Target, the NATD1 protein of Schistocerca: MLRRSARILARTVKPNASTTAIMQFSTDALEVSHDKSVKEFFITLGKERAVLQYDEDACGVVDLLHTEVPSIFQGKGVGRILAKAAFDYVHNNELKMKLTCDYLQKAIDSFPEYKKIVVN

Starting nanobody: QVQLQESGGGLVQAGGSLRLSCAASGSTSRIFRYGWYRQAPGKQRELLASILGRSRTKYADSVKDRFTISRDNAKNTVYLQINSLKPEDTAVYYCNSGVSGSSGTSEEYWGQGTQVTVSS

Backbone model:
Amino acid sequence: MLRRSARILARTVKPNASTTAIMQFSTDALEVSHDKSVKEFFITLGKERAVLQYDEDACGVVDLLHTEVPSIFQGKGVGRILAKAAFDYVHNNELKMKLTCDYLQKAIDSFPEYKKIVVN
Amino acid sequence: QVQLQESGGGLVQAGGSLRLSCAASGSTSRIFRYGWYRQAPGKQRELLASILGRSRTKYADSVKDRFTISRDNAKNTVYLQINSLKPEDTAVYYCNSGVSGSSGTSEEYWGQGTQVTVSS
Repeated sequence: MLRRSARILARTVKPNASTTAIMQFSTDALEVSHDKSVKEFFITLGKERAVLQYDEDACGVVDLLHTEVPSIFQGKGVGRILAKAAFDYVHNNELKMKLTCDYLQKAIDSFPEYKKIVVN
Repeated sequence: QVQLQESGGGLVQAGGSLRLSCAASGSTSRIFRYGWYRQAPGKQRELLASILGRSRTKYADSVKDRFTISRDNAKNTVYLQINSLKPEDTAVYYCNSGVSGSSGTSEEYWGQGTQVTVSS
């Protein structure tokens, strides 16, 4: 069962706090979906969708292009969960990656073990 | 921050071909998408083709068998090859880019357009 790496980080406090449990999500419950046919990682939250788009070349380089997180989910770790899923995919498939996405240029600092697979 | 400059337009006889170029300058490392649009007098601007990353292309049905989008990343240039031109292809052709932002957002930039006129 290899799905543990896609669900590793819980960012949202469980509903035992005064925080807005009314957001009605926990990063523990978020599953990142990976659709290879459209080259996207995504999380669906009700009617909203957070997405990381990529492209692959014939030389085994994955270009991580753009991350779009709806404003209601910003600051809640959703972008980091998407980033980790994408980085894990590249690493686990023995690929290299380009970080065209500006958000990921910053996010990679939280995953220093993956810096060695980044190319220019 | 991104400037786009189209070139390659002009007068061409029906059945002819042109290659339009769009040179990007400025903060180009975060461009994740290019698009080509056209607008004829009195008509709405229409999307003709887009390229996401290096190779993920999409075309309007009206042009998919005659137009080809491509890019040269070393030159930060995107091209639109337009073949088998018809008088109804007469329009101003615009280049557009999507630029990935650090907060999971994007910005769009437009060129000033290049005129294509197809004579019968």

The target site includes strand residues Lys39, Gln53 to Asp55 and Leu65 to Glu68, helix residues Asp102 and Tyr103, and loop residues Val38, Val69, Gln74, Thr100 and Cys101. Numbering is sequential along each chain rather than by an antibody scheme.

All structures and binding changes here are computed, not measured. Every replacement is made in the nanobody, starting from the best design so far, called the incumbent.

## Trial 1: Positions 100 and 106

In CDR3, Ser100 hydrogen-bonds to target His66 and packs against it and Cys101, while Ser106 grazes target His66 and Glu68. What do Ser100Ala and Ser106Tyr do?

Result: The pair is expected to hurt, and no reliable binding pose emerges. Losing the hydroxyl at 100 or adding bulk at 106 could be responsible.

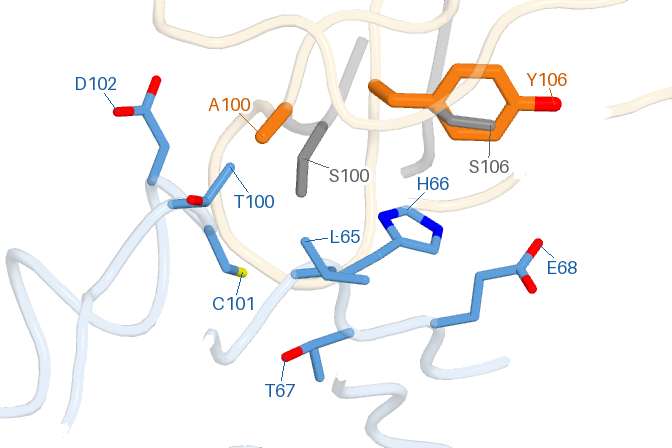
Ser100Ala and Ser106Tyr near target His66, Glu68 and Cys101, with old side chains gray, new ones orange and target residues blue. Throughout, dashed lines are the polar contacts of just the one model drawn; the text counts only contacts that most of the models share.

## Trial 2: Positions 101 and 103

In CDR3, Gly101 lightly touches target Asp102 and Tyr103, and Ser103 brushes target Gln74. How do Gly101Asp and Ser103Tyr fare?

Result: Predicted affinity is about the same, so the incumbent stays. Asp101 forms a backbone hydrogen bond with target Tyr103, and the new tyrosine only brushes Gln74. Neither side chain appears to find a partner.

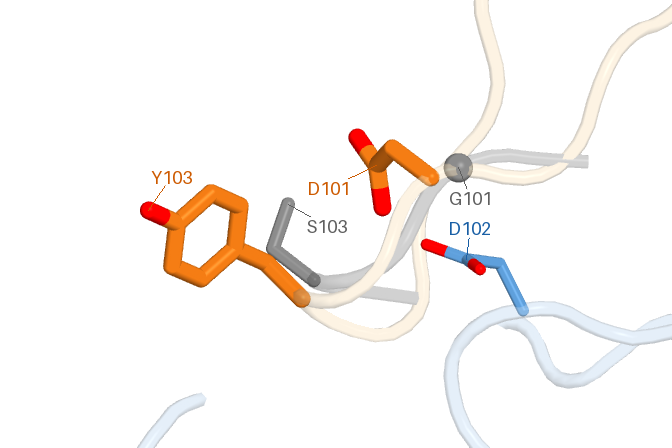
Gly101Asp and Ser103Tyr, with target Asp102.

## Trial 3: Position 104

Gly104 in CDR3 makes a backbone-to-backbone hydrogen bond with target Val69. What follows from Gly104Ala?

Result: A predicted gain, and the variant becomes the incumbent. Ala104 keeps that bond, packs against target Thr67, Val69 and Tyr103, and bonds through its backbone to target Gln74. Binder Ser106 gains a hydrogen bond to target Glu68. The methyl group probably fills a small hollow and steadies the loop.

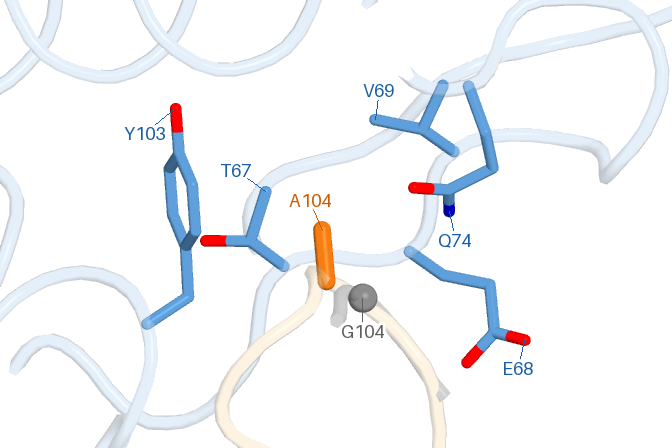
Gly104Ala among target Thr67, Val69, Gln74 and Tyr103.

## Trial 4: Positions 30 and 32

In CDR1, Arg30 packs against target Asp102 and forms a salt bridge with it, while Phe32 rests on target Leu65 and His66. What is the effect of Arg30Ser with Phe32Leu?

Result: The change is computed to be very unfavorable, leaving no dependable pose. A charge pair and an aromatic surface go together, so either may matter.

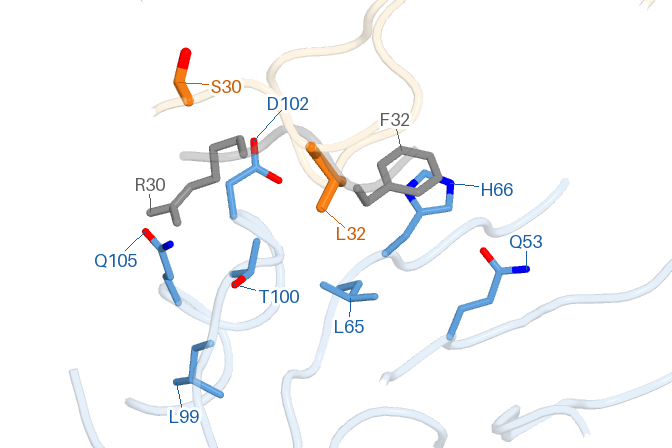
Arg30Ser and Phe32Leu near target Leu65, His66 and Asp102.

## Trial 5: Positions 98 and 101

In CDR3, Gly98 has no lasting target contact, and Gly101 now shares a backbone hydrogen bond with target Tyr103. How do Gly98Ala and Gly101Phe compare?

Result: Predicted affinity increases, and both replacements carry forward. Ala98 makes no stable contact, and Phe101 merely grazes target Asp102 and Tyr103. Nearby, binder Ser102 gains packing on target Asp102, and Ser106 adds a backbone bond to target Glu68. Replacing two flexible glycines may help the loop hold its shape.

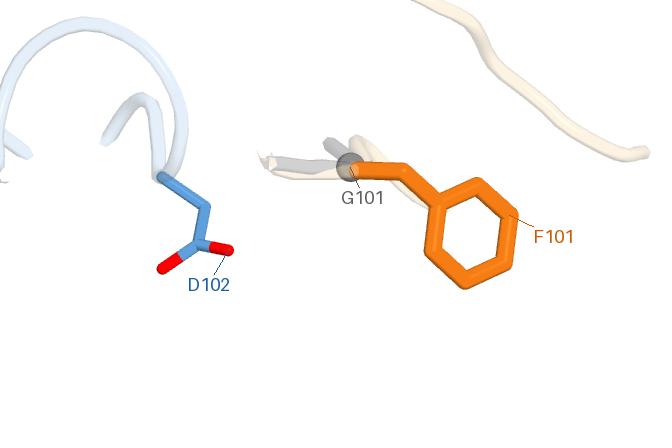
Gly101Phe beside target Asp102.

## Trial 6: Positions 100 and 101

Ser100 bonds to and packs against target His66, while Phe101 skims target Asp102 and Tyr103. What happens with Ser100Lys and Phe101Pro?

Result: The variant is far inferior by the score and has no convincing pose. Lysine may be too long for the serine's place, or proline may distort the backbone.

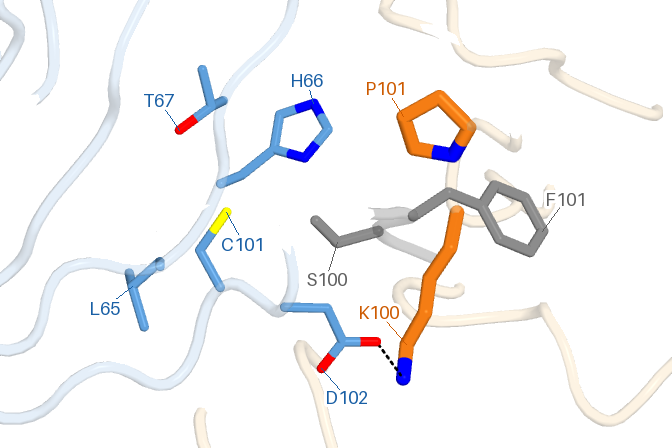
Ser100Lys and Phe101Pro near target His66, Cys101 and Asp102.

## Trial 7: Positions 105 and 106

In CDR3, Thr105 lightly touches target His66, Thr67, Glu68 and Gln74. Ser106 bonds to target Glu68 through both side chain and backbone. What do Thr105Tyr and Ser106Ala bring?

Result: A large predicted loss. Both new residues only graze His66. The Glu68 bonds vanish, as do binder Ser103's bond to target Gln74 and Arg30's to target Gln105, although Arg54 gains a backbone bond to target Asp55. The missing hydroxyl or the bulky ring probably unseats this stretch of CDR3.

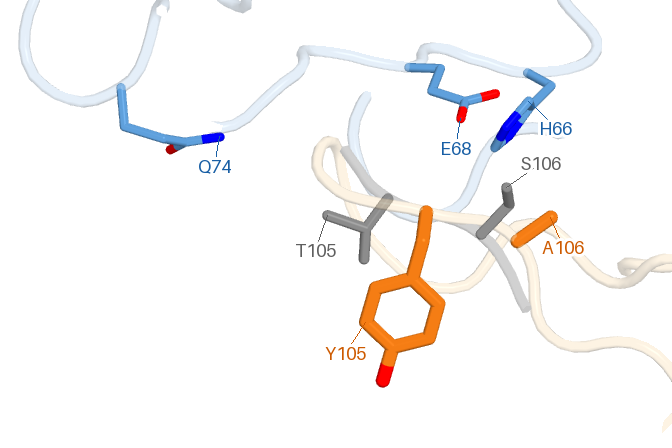
Thr105Tyr and Ser106Ala near target His66, Glu68 and Gln74.

## Trial 8: Positions 101 and 102

Phe101 has only faint contact with target Asp102 and Tyr103. Ser102 packs against target Asp102 and Lys106, with a backbone bond to the former. Where do Phe101Leu and Ser102Pro lead?

Result: They are expected to help, giving a new incumbent. Leu101 remains peripheral, and Pro102 packs on Asp102. Binder Ser100 trades its His66 packing for target Cys101 and gains a bond to the backbone of target Asp102, while Arg30 loses its bond to target Gln105. Proline may fix a useful turn, though leucine could contribute too.

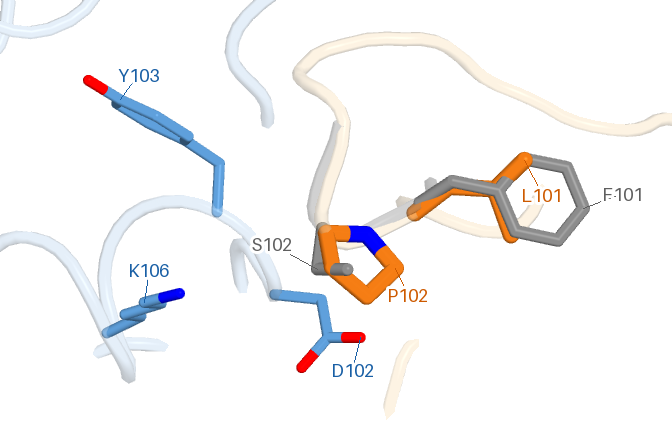
Phe101Leu and Ser102Pro near target Asp102, Tyr103 and Lys106.

## Trial 9: Positions 56 and 100

Arg56 in CDR2 bonds to the backbone of target Val38 and Tyr54 and packs against Lys39 and Asp55. Ser100 links target His66, Cys101 and Asp102. How do Arg56Gln and Ser100Phe perform?

Result: Predicted affinity decreases sharply, and no pose is trustworthy. Glutamine lacks arginine's reach, while phenylalanine is bulky and cannot make serine's hydrogen bonds. Either could explain it.

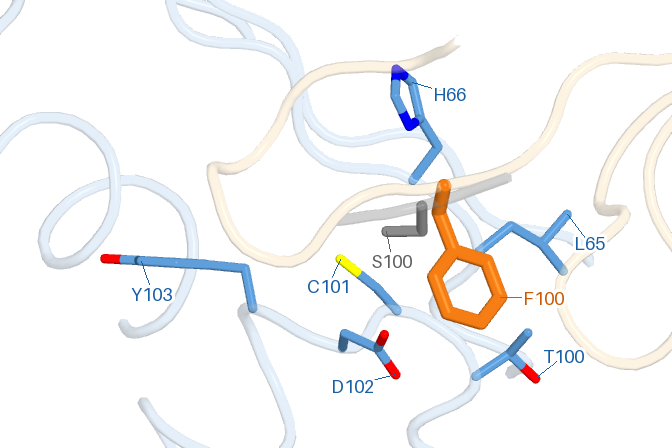
Ser100Phe near target His66, Cys101 and Asp102.

## Trial 10: Positions 32 and 102

Phe32 lies against target Leu65 and His66, and Pro102 against target Asp102. What comes of Phe32Glu with Pro102Gln?

Result: The pair is expected to hurt badly, and the binding pose is uncertain. A charge likely suits the Leu65 surface poorly, and glutamine gives up proline's rigidity.

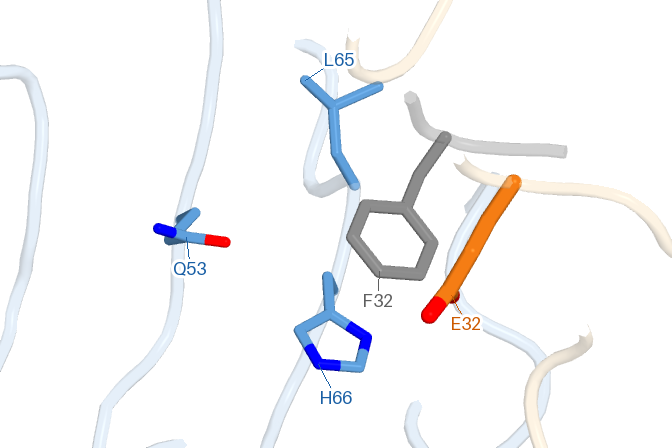
Phe32Glu near target Gln53, Leu65 and His66.

## Trial 11: Positions 52 and 53

In CDR2, Leu52 packs against target Gln53 and Leu65, while Gly53 skims target Asp55 and Leu65. What do Leu52Val and Gly53Val change?

Result: They are computed to be strongly unfavorable. Both valines just graze Leu65, and binder Arg30, Phe32 and Arg56 lose packing on target Asp102, Leu65 and Lys39, respectively. New salt bridges, from binder Arg54 to target Asp63 and binder Lys58 to target Glu40, do not compensate. A shorter side chain at 52 or crowding at 53 may shift the whole interface.

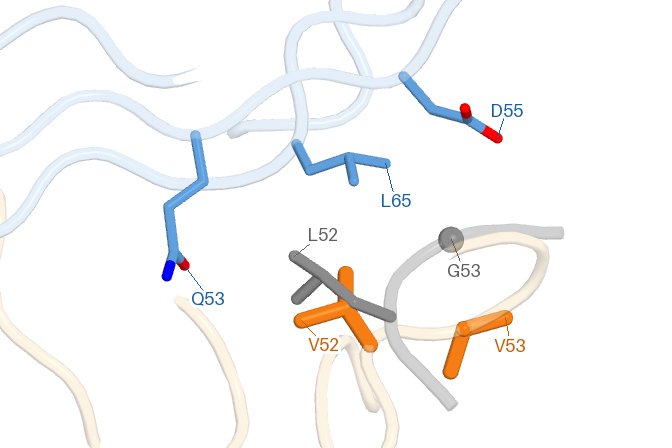
Leu52Val and Gly53Val near target Gln53, Asp55 and Leu65.

## Trial 12: Positions 56 and 100

Arg56 bonds to the backbone of target Val38 and Tyr54, and Ser100 to target His66 and Asp102. What is the outcome of Arg56Glu with Ser100Gly?

Result: A heavy predicted loss, without a credible pose. Glutamate cannot donate arginine's hydrogen bonds and may repel target Asp55, while glycine removes the hydroxyl. Their shares cannot be separated.

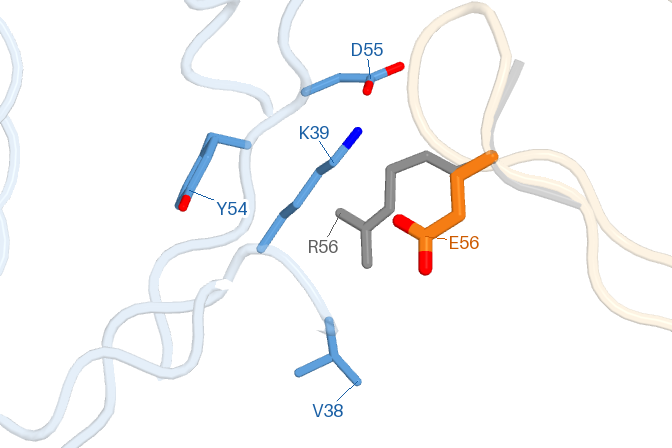
Arg56Glu, laid onto the incumbent's pose, near target Val38, Lys39, Tyr54 and Asp55.

## Trial 13: Position 100

Ser100 hydrogen-bonds to target His66 and the backbone of Asp102, and packs on Cys101. What does Ser100Thr do alone?

Result: The two designs are about level by the score, so serine stays. Thr100 keeps all these contacts and adds packing on target Asp102. A small hydroxyl-bearing side chain seems to be what this position needs.

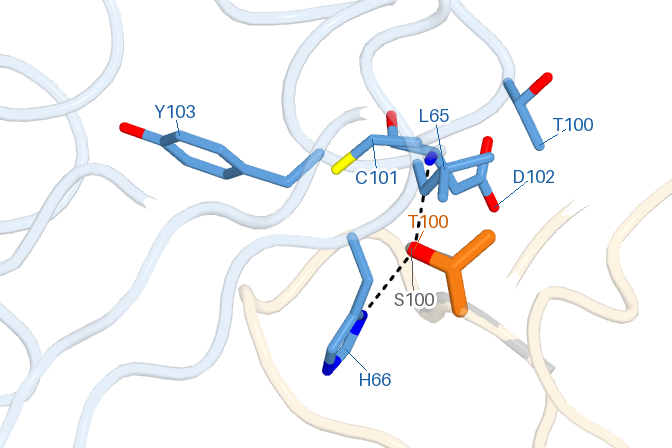
Ser100Thr near target His66, Cys101 and Asp102.

## Trial 14: Positions 54 and 102

Arg54 in CDR2 brushes target Asp55, and Pro102 packs on target Asp102. How do Arg54Lys and Pro102Thr fare?

Result: Predicted affinity decreases, although Lys54 gains a backbone bond to target Asp55 and a salt bridge with Asp57. Thr102 still packs on Asp102, but binder Ser100 loses its bond to that residue's backbone, and Arg56 loses its packing on Asp55. A looser CDR3 turn is one possible cause.

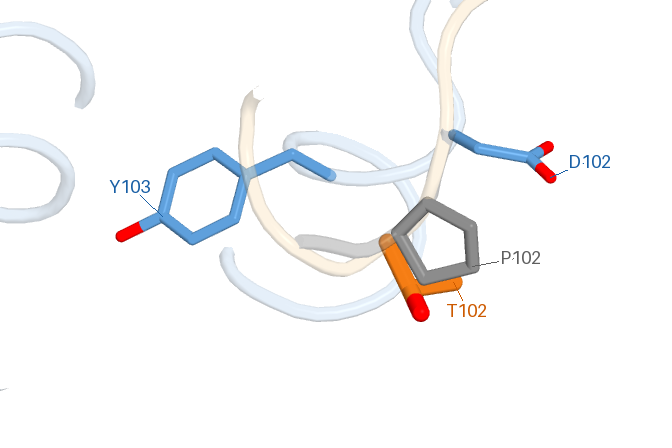
Pro102Thr beside target Asp102 and Tyr103.

## Trial 15: Positions 102 and 104

Pro102 contacts target Asp102. Ala104 packs against target Thr67, Val69 and Tyr103, with a backbone bond to Val69. What follows from Pro102Gly and Ala104Gly?

Result: The variant is much inferior by the score. Both glycines make backbone bonds, to Asp102 and Val69, but the packing disappears. Binder Ser100 loses its contacts with target Cys101 and Asp102, and Ser106 loses a bond to target Glu68, while Ser55 gains bonds to target Asp55. Losing the methyl at 104 probably contributes, given trial 3, and added flexibility may compound it.

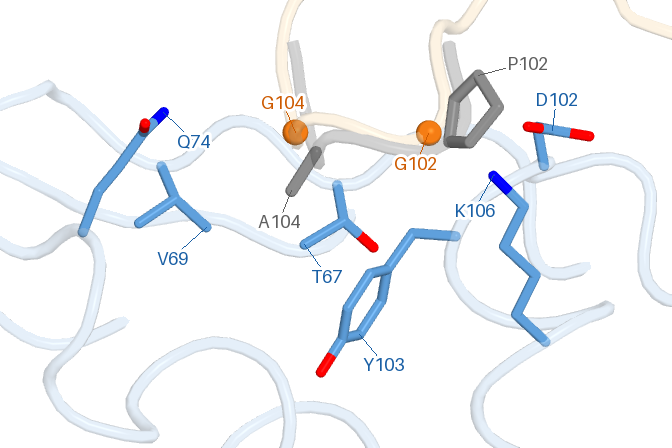
Pro102Gly and Ala104Gly near target Thr67, Val69, Asp102 and Tyr103.

## Trial 16: Position 55

Ser55 in CDR2 makes only slight contact with target Asp55. What is the effect of Ser55Gly?

Result: It is expected to hurt. Gly55 touches just as lightly. Binder Arg56 gains a salt bridge with target Asp55 but approaches the like-charged target Lys39, and Ser100 loses its bond to the backbone of target Asp102. Contacts at 55 do not explain the loss, which may reflect a more mobile CDR2.

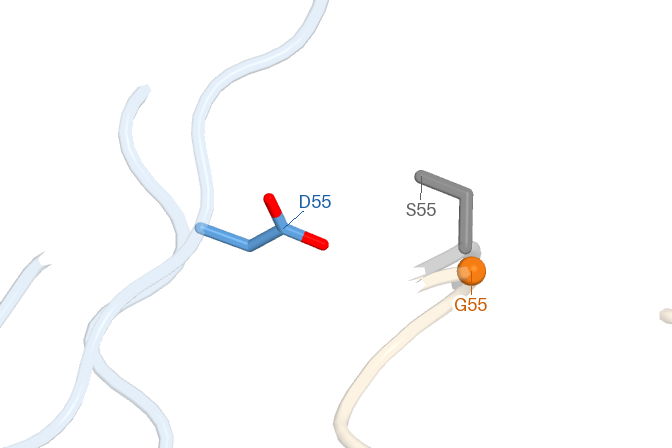
Ser55Gly beside target Asp55.

## Trial 17: Positions 32 and 53

Phe32 packs on target Leu65 and His66, and Gly53 grazes target Asp55 and Leu65. What do Phe32Leu and Gly53Asn produce?

Result: A large predicted loss, with no settled pose. Leucine may cover the patch less well than the ring does, or position 53 may lack room for a side chain.

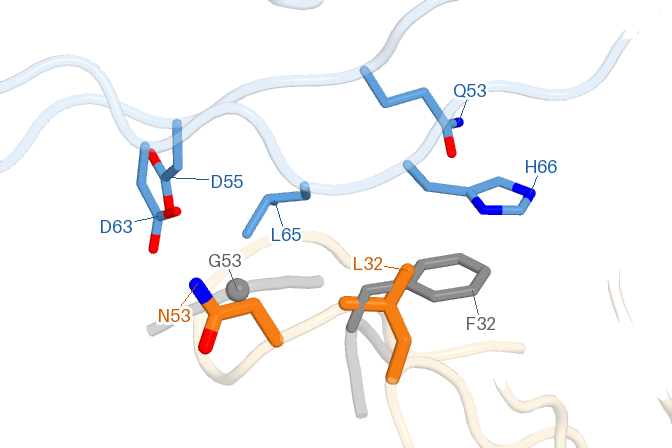
Phe32Leu and Gly53Asn near target Gln53, Asp55, Leu65 and His66.

## The overall best design

The design from trial 8 finishes best, carrying Gly98Ala, Gly101Leu, Ser102Pro and Gly104Ala relative to the start. It is far superior to the start by the score, though its modelled interface is only moderately confident.

Its sequence: QVQLQESGGGLVQAGGSLRLSCAASGSTSRIFRYGWYRQAPGKQRELLASILGRSRTKYADSVKDRFTISRDNAKNTVYLQINSLKPEDTAVYYCNSAVSLPSATSEEYWGQGTQVTVSS

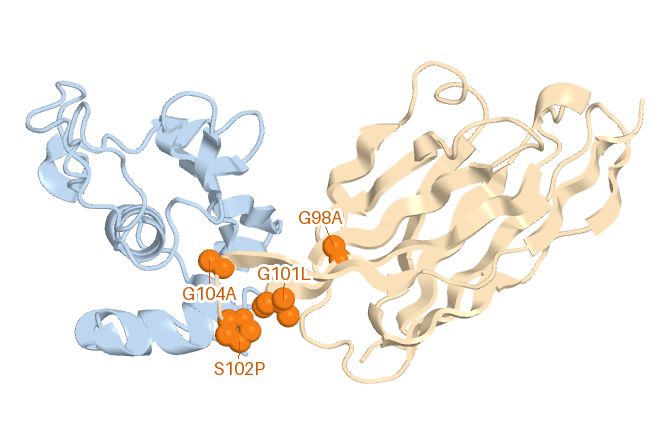
The final complex, with the target pale blue, the binder pale orange and side chains that differ from the start as orange spheres.

## What this target wants

The predictions favor a compact, fairly rigid CDR3. The clearest evidence supports alanine at binder position 104, packed among target Thr67, Val69 and Tyr103. Position 100 suits serine or threonine, bonding to target His66 and the backbone of Asp102. Pro102 against target Asp102 and Ser106 bonded to target Glu68 also appear useful, while position 101 accepts several side chains.

In the other loops, the predictions favor keeping binder Arg30 paired with target Asp102, aromatic Phe32 and hydrophobic Leu52 on the target's Leu65 patch, and long, positive Arg56 reaching the backbone of target Val38 and Tyr54. These preferences are less certain, because each position was changed only alongside another.

The predictions argue against glycine at binder positions 55 and 104 and, more tentatively, against a side chain at 53, proline at 101, or anything bulky or lacking a hydroxyl at 100. New salt bridges at the edge of the site bring no predicted gain in variants that lose central packing or hydrogen bonds.